# Mutating a minibinder against a bacterial antibiotic biosynthesis monooxygenase

Target, antibiotic biosynthesis monooxygenase: MSNALTWIVLMSVRDGELDNARTLMREMVESTQAEPGTLAYEWFLTEDSSTCHLYERYADSDAAMVHIGTFGQKYAERFMGCFEPTNVHVYGEPSAEARTALDEFDATYFGTFGGFFR

Starting minibinder: RKEKISIRFYYFAIEQFFNRVKKNGKISDKTLEKLEKMLEKFEEMIEKADLDEKERKKFEKALRELQEKFEKLKEKFEEKKR

Folding the sequences together gives this model.
């Protein structure tokens, strides 16, 4: 039914980089809001701000590829200056192209088992 | 294990930086300095990470390939300055 592709990037915030991370997050949120195929893009911090989870939901794999392209072109270097990614968990059924891209991040894949999204 | 994912993200960042330079066709001292620092950081990440032998060899090979690519870019820059 749904072609949606969802993933979570689990990461730590580098020591002393929280202000930069917040600035970058706000820029990435603004940029991502302009992507018509991005349905959710939410950043979450632990109370001590040491750990960050980024939840992303795309209407389909093509929408996901647009975002990955923009991330690579504009934000990847700065992102690595602020964060240390530790896991990427992908939910849904990515296209072959999207899978190839997500494999570069050593993603773990979870196919649909049931449930719904509103 | 977790360190492996950070290394892969950083590799992606370096590759995208090279692609941006290639697409724009413009090379500067600032561009070269930035790439050099990124490669130094990538090497440091590989050295510090708790990797098994197979993973270490793969990342070390990736590092060497990026270093070769960087040296070729430097040669083009020196030629262009003349």
């Amino acid at each position: 039914m749904s072609n949606a592709l969802t993933w979570i990037v689990l990461m730590s915030v580098r020591d002393g980089e929280l202000d930069n991370a917040r600035t970058l997050m706000r820029e990435m949120v603004e940029s991502t809001q302009a992507e018509p195929g991005t349905l959710a893009y939410e950043w979450f911090l632990t109370e001590d701000s040491s750990t960050c989870h980024l939840y992303e939901r795309y209407a389909d794999s093509d929408a996901a590829m647009v975002h990955i392209g923009t991330f690579g072109q504009k934000y990847a270097e700065r992102f690595m200056g602020c964060f240390e990614p530790t896991n990427v968990h992908v939910y849904g059924e990515p296209s072959a192209e999207a899978r190839t891209a997500l494999d570069e991040f050593d993603a773990t894949y979870f196919g649909t088992f049931g449930g719904f999204f509103r | 294990r977790k360190e492996k994912i950070s290394i892969r993200f950083y590799y992606f960042a370096i590759e995208q930086f090279f692609n941006r330079v290639k697409k724009n066709g413009k090379i500067s001292d600032k561009t070269l300095e930035k790439l050099e620092k990124m490669l130094e950081k990538f090497e440091e990440m590989i050295e510090k990470a708790d990797l098994d032998e197979k993973e270490r060899k793969k990342f070390e090979k990736a590092l060497r390939e990026l270093q070769e690519k960087f040296e070729k870019l430097k040669e083009k820059f020196e030629e262009k300055k003349r």

All structures and outcomes below are computed predictions, and none was measured in an experiment.

## Candidate 1: F9R

F9R was predicted to bind far worse than the parent, the best design so far and here the starting one. In the parent, F9 on the binder's first helix sat among target F71, F79, M80, P85, V88 and F105. The mutant had no reliable placement on the target. Burying arginine's charge among these nonpolar side chains would probably be costly.

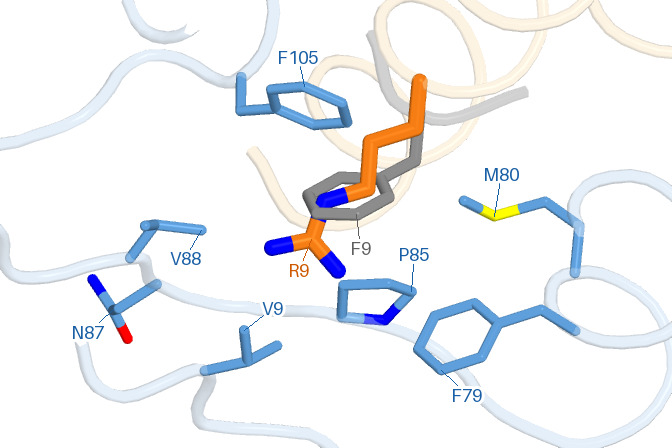
F9R beside target F79, M80, P85, V88 and F105, with the old side chain in gray, the new one in orange and target residues in blue. Dashes in these pictures mark polar contacts in a single prediction; the discussion ignores those that don't recur across predictions.

## Candidate 2: F12P

The predicted effect of F12P was strongly negative. Binder F12, one helical turn beyond F9, had rested against target F71, G72, A76 and F105, and with proline the model could not settle on a complex. Proline removes the aromatic ring and cannot donate a backbone hydrogen bond, so lost packing, a distorted helix or both could have been responsible.

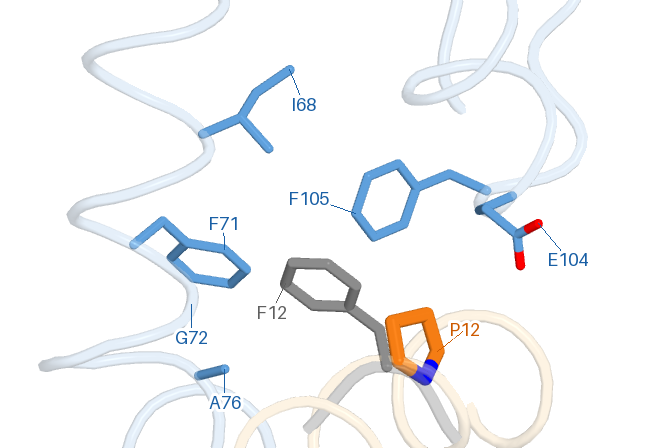
F12P laid onto the parent's pose, near target F71, G72, A76 and F105.

## Candidate 3: F9G/R20M

F9G/R20M was far inferior by the score, and its docking was uncertain. Glycine left no side chain to fill the nonpolar pocket that binder F9 had occupied. Farther along the first helix, methionine could not replace the hydrogen bond from binder R20 to the backbone of target Q73. Either loss might have been enough.

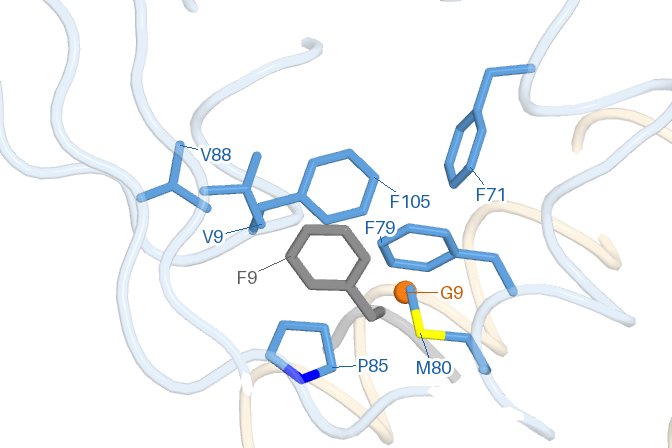
F9G with target F71, F79, M80, P85, V88 and F105.

## Candidate 4: I5H/R8F

I5H/R8F was predicted to bind worse, and it adopted a different pose. In the parent's first helix, I5 had touched target P85, T86 and N87, while R8 lay along target E104, F105 and D106. Now binder H5 met target G72 and Q73, and binder F8 met target A76 and E77. A ring at position 8 may have suited the acidic patch less well than a positive charge, but the histidine could equally have driven the move.

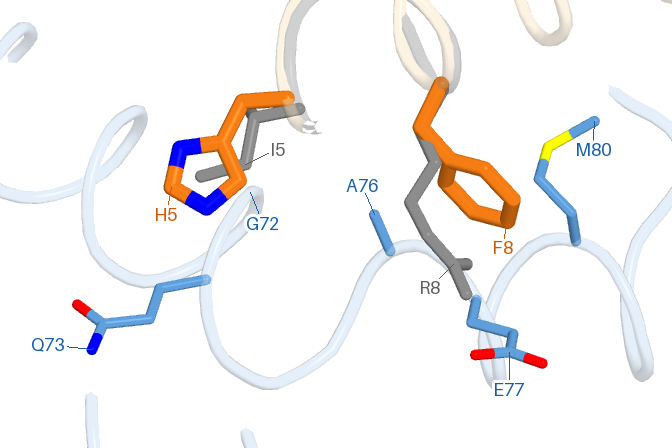
I5H/R8F near target G72, Q73, A76 and E77, with the old binder laid onto the new pose.

## Candidate 5: K34M

K34M was predicted to be very harmful. From the binder's second helix, K34 had leaned on target E77 and formed a salt bridge with it. Methionine is similarly long and flexible but uncharged, and the mutant had no dependable binding mode. This suggested that the charge pairing mattered more than the bulk of the side chain.

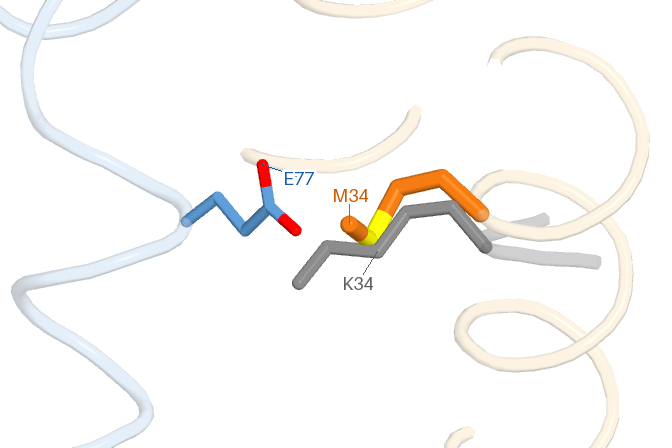
K34M next to target E77.

## Candidate 6: R20Y/K41A

For R20Y/K41A, the predicted effect was strongly negative, and no trustworthy complex emerged. Binder R20 had hydrogen-bonded to the backbone of target Q73, whereas K41 on the binder's second helix had no lasting contact. That made the stiffer, uncharged tyrosine the likelier culprit, although the two mutations were not separated.

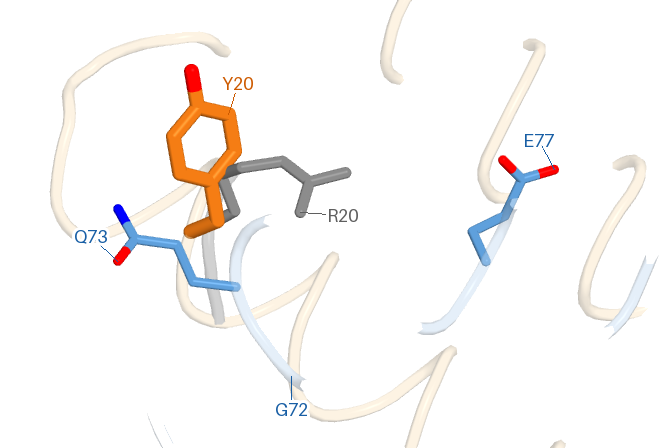
R20Y near target G72, Q73 and E77.

## Candidate 7: S6D

The S6D candidate was predicted to bind much worse. Binder S6, early in the first helix, had made a hydrogen bond to the backbone of target P85, and the mutant could not be placed with any certainty. Charged aspartate cannot donate a hydrogen bond to a carbonyl as serine can, and it may also have been repelled by the neighboring target E84.

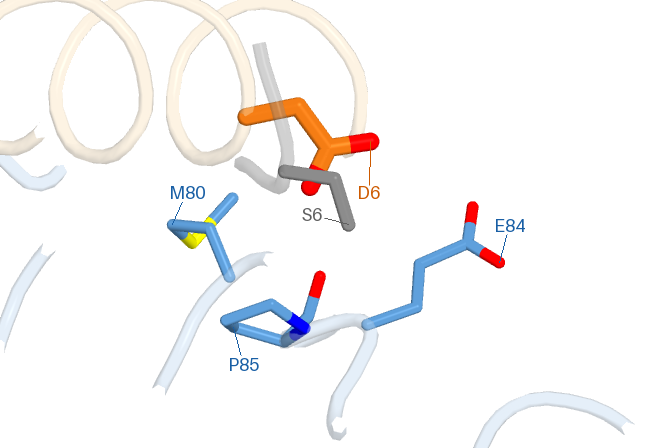
S6D beside target M80, E84 and P85.

## Candidate 8: I5T

I5T was predicted to bind better, and it became the new parent. Like isoleucine, binder T5 fitted against target P85, T86 and N87, but it added hydrogen bonds to the backbone of target T86 and to target D106. Elsewhere, binder R20 gained a hydrogen bond to the backbone of target G72. Threonine keeps isoleucine's branched shape while supplying a hydroxyl, which probably suited this partly polar edge of the site.

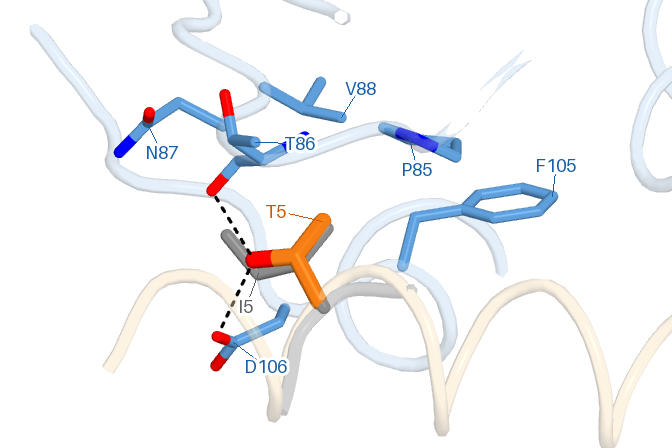
I5T with target P85, T86, N87 and D106.

## Candidate 9: K2N/F9V

By the score, K2N/F9V was far inferior to the I5T parent. In the binder's N-terminal loop, N2 touched target T86 just as lysine had. Binder V9 still reached target M80, P85 and F105 but fell short of F71, F79 and V88, and binder R20 lost its bond to the target G72 backbone. An underfilled pocket was the most plausible cause, with valine nonpolar but too small, though a contribution from K2N could not be excluded.

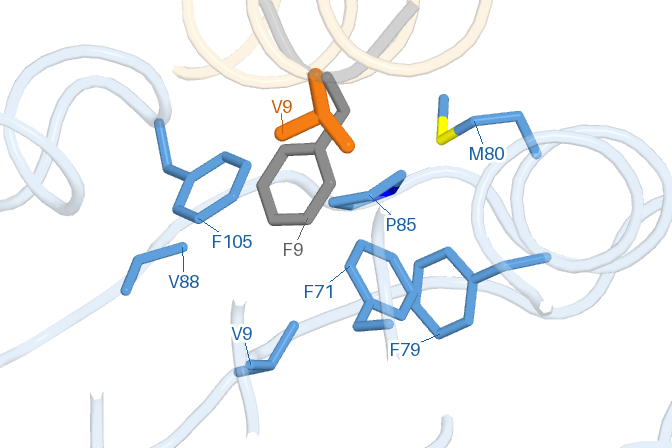
F9V among target F71, F79, M80, P85, V88 and F105.

## Candidate 10: K30E

K30E was predicted to be harmless but no help, and it was not kept. Neither lysine nor glutamate at this position on the binder's second helix made a persistent contact with the target, which probably explained why a charge reversal was tolerated.

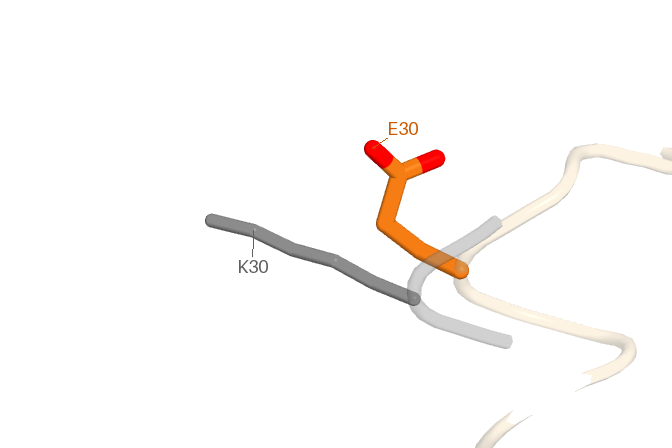
K30E, with no target residue close enough to be drawn.

## Candidate 11: R20L

R20L had a large negative predicted effect. In the I5T parent, binder R20 hydrogen-bonded to the backbones of target G72 and Q73 and formed a salt bridge with target E77. Leucine can do neither, and the complex became uncertain. This mutation isolated position 20 and agreed with the candidates carrying methionine or tyrosine there: the site seemed to need arginine's long reach and charged, hydrogen-donating tip.

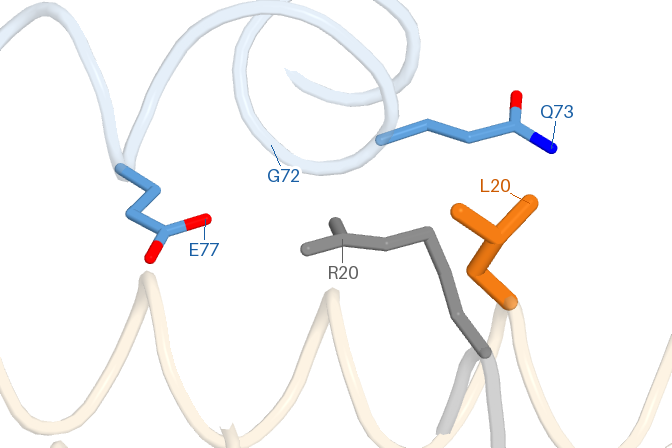
R20L near target G72, Q73 and E77.

## Candidate 12: A13K/Q16A

A13K/Q16A was predicted to bind far worse. On the binder's first helix, A13 had nestled against target A76 and Q16 against target G72, and the double mutant found no convincing pose. Lysine may have been too large where the binder and target helices came close, while alanine at 16 may have been too short to keep its contact. Their shares of the loss remained unknown.

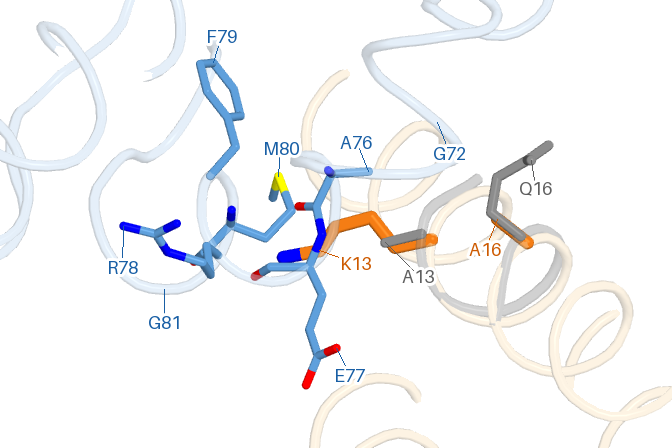
A13K/Q16A laid onto the parent's pose, near target G72, A76, E77 and M80.

## Candidate 13: R1S/R8K

R1S/R8K was superior by the score, and both mutations joined I5T in the new parent. Binder position 1, in the terminal loop, had no regular contact before or after. Binder K8 kept the hydrogen bond that R8 made to the target D103 backbone in the I5T parent, and it still lay against target E104 and D106. It gave up target F105 but formed a salt bridge with D106, against which binder T5 now also packed. The new charge pair was a plausible source of the gain, although R8K was not tried without R1S.

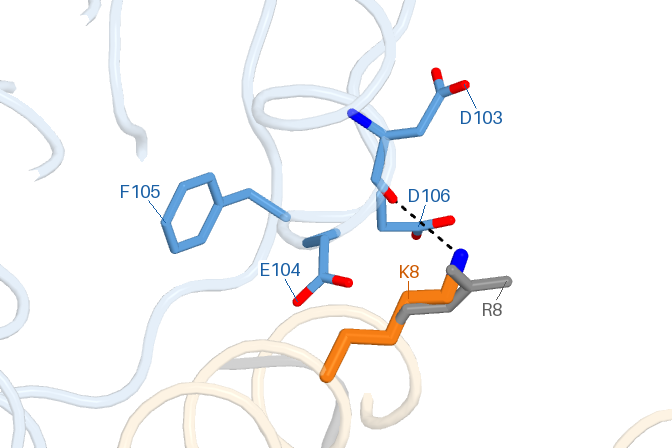
R8K with target D103, E104, F105 and D106.

## Candidate 14: Q67K/K72E

Predicted binding was essentially unchanged by Q67K/K72E, so the parent stayed. Both positions lay on the binder's third helix and did not engage the target in either design. Rearranging charges away from the interface apparently mattered little.

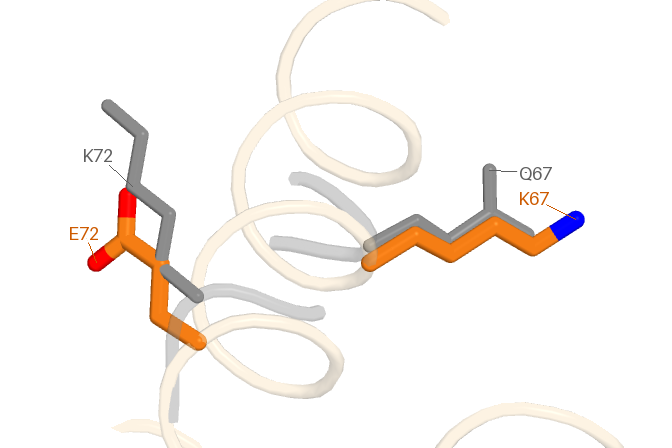
Q67K/K72E, with no target residue near enough to be shown.

## Candidate 15: Y10L/Q16N

The predicted effect of Y10L/Q16N was neutral, and the pair was set aside. On the first helix, binder L10 took over tyrosine's contact with target M80, and binder N16 still touched target G72. Binder F12 picked up target I68, while binder T5 stopped packing against target D106 and binder R20 lost its bond to the target G72 backbone. These shifts may have offset each other, and the contact with methionine did not appear to require a ring.

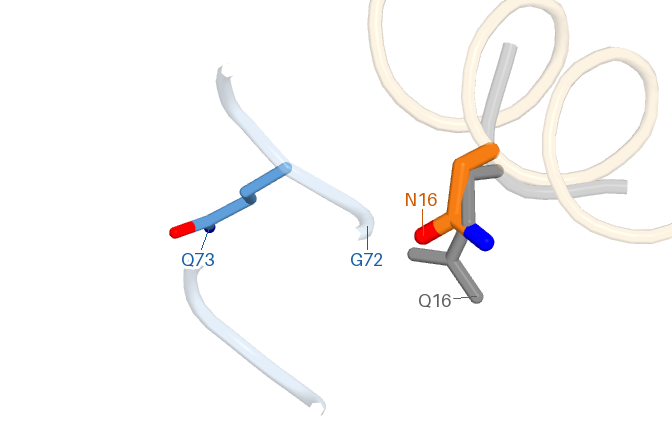
Q16N beside target G72 and Q73.

## Candidate 16: K2P/K41E

K2P/K41E was predicted to bind about as well as the parent and was not adopted. Binder K2 had only grazed target P85 and T86, whereas P2 rested on T86. Binder K41 sat near the positively charged target R14 in this parent, and glutamate turned that like-charge pairing into a salt bridge. Both changes looked favorable, so the contacts did not explain the lack of a gain.

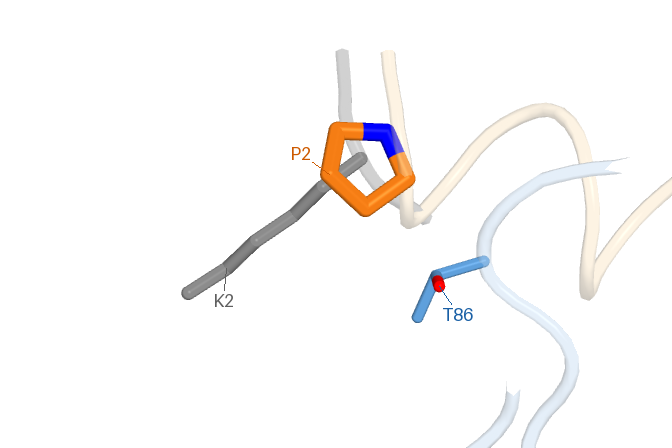
K2P next to target T86.

## Candidate 17: Q16N/K81R

Q16N/K81R came out level with the parent by the score and was not retained. Binder N16 again held the contact with target G72, and position 81 on the binder's third helix stayed clear of the target. As with Y10L/Q16N, binder F12 gained target I68 and binder R20 lost its hydrogen bond to the target G72 backbone. The repeat suggested that the shorter amide at 16 caused this small adjustment.

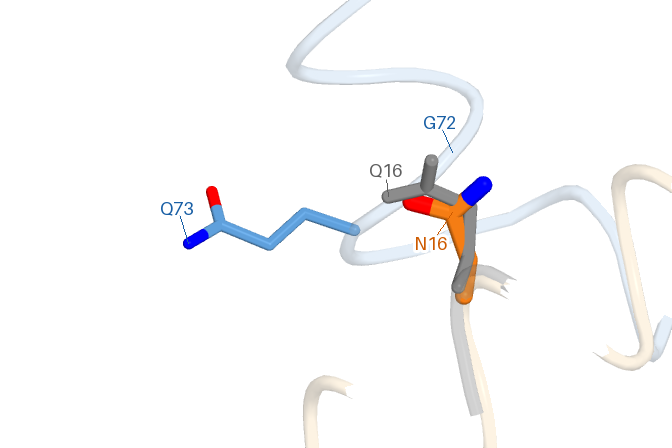
Q16N with target G72 and Q73.

## Candidate 18: K2P

On its own, K2P was predicted to be harmless, with no gain to carry forward. Binder P2 again settled against target T86 in place of lysine's glancing contacts with P85 and T86. Proline was presumably acceptable because this position lay in a loop ahead of the helix. The result also implied that K41E had added little to the earlier pair.

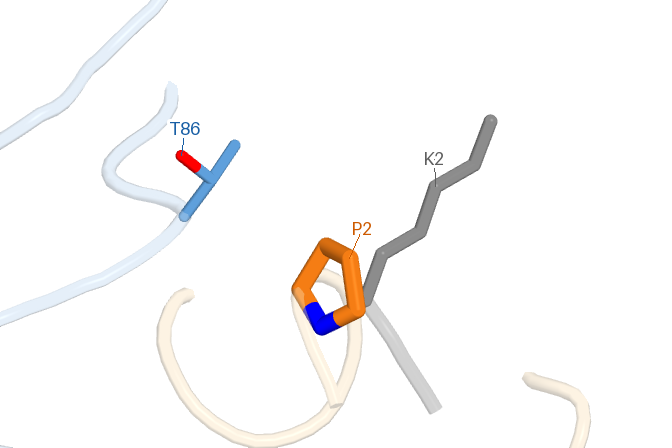
K2P against target T86.

## Candidate 19: F9W

F9W was predicted to bind neither better nor worse, and the parent kept its phenylalanine. Binder W9 preserved the contacts with target F71, F79, M80, P85, V88 and F105, reached target V9 and hydrogen-bonded to the backbone of target F105. However, packing was lost between binder K4 and target D106, binder T5 and target N87, and binder K8 and target E104. The pocket seemed to accept a larger aromatic ring at the expense of the neighboring fit.

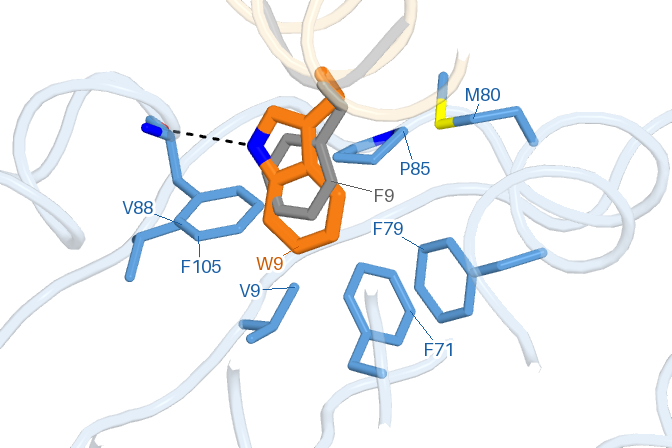
F9W among target V9, F71, F79, M80, P85, V88 and F105.

## The best design

Candidate 13, carrying R1S/I5T/R8K, was the best overall. It was predicted to bind far better than the starting design, with a confidently modelled interface.

Its sequence: SKEKTSIKFYYFAIEQFFNRVKKNGKISDKTLEKLEKMLEKFEEMIEKADLDEKERKKFEKALRELQEKFEKLKEKFEEKKR

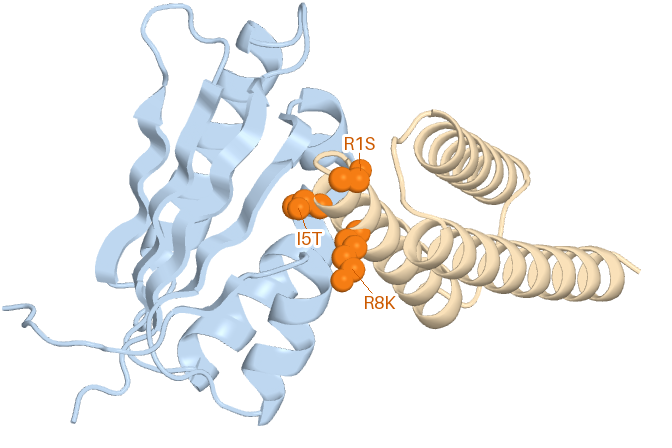
The final complex, with the target in pale blue, the binder in pale orange and the side chains that differ from the start as orange spheres.

## What this target wants from a binder

The predictions favored a helix anchored by a large aromatic side chain at binder position 9, in the pocket formed by target F71, F79, M80, P85, V88 and F105. Phenylalanine and tryptophan both served, while candidates with arginine, glycine or valine there fared far worse. Binder F12 extended this core over target F71, G72, A76 and F105. A small residue at binder position 13, facing target A76, also appeared preferable, although it was changed only in a pair.

Around the core, the predictions favored specific polar partners. At one end, binder T5 and S6 hydrogen-bonded to the target backbone at T86 and P85, and binder K4 and K8 paired with target D106. At the other, binder R20 bonded to the backbone of target G72 and Q73, and binder K34 paired with target E77. Binder positions 2, 10, 16 and 41 accepted some substitutions, and the changes at 30, 67, 72 and 81, off the interface, made no appreciable difference.

The predictions argued against shrinking or charging the aromatic anchor, putting proline within the binding helix, placing an acid at binder position 6, and exchanging binder R20 or K34 for a hydrophobic residue.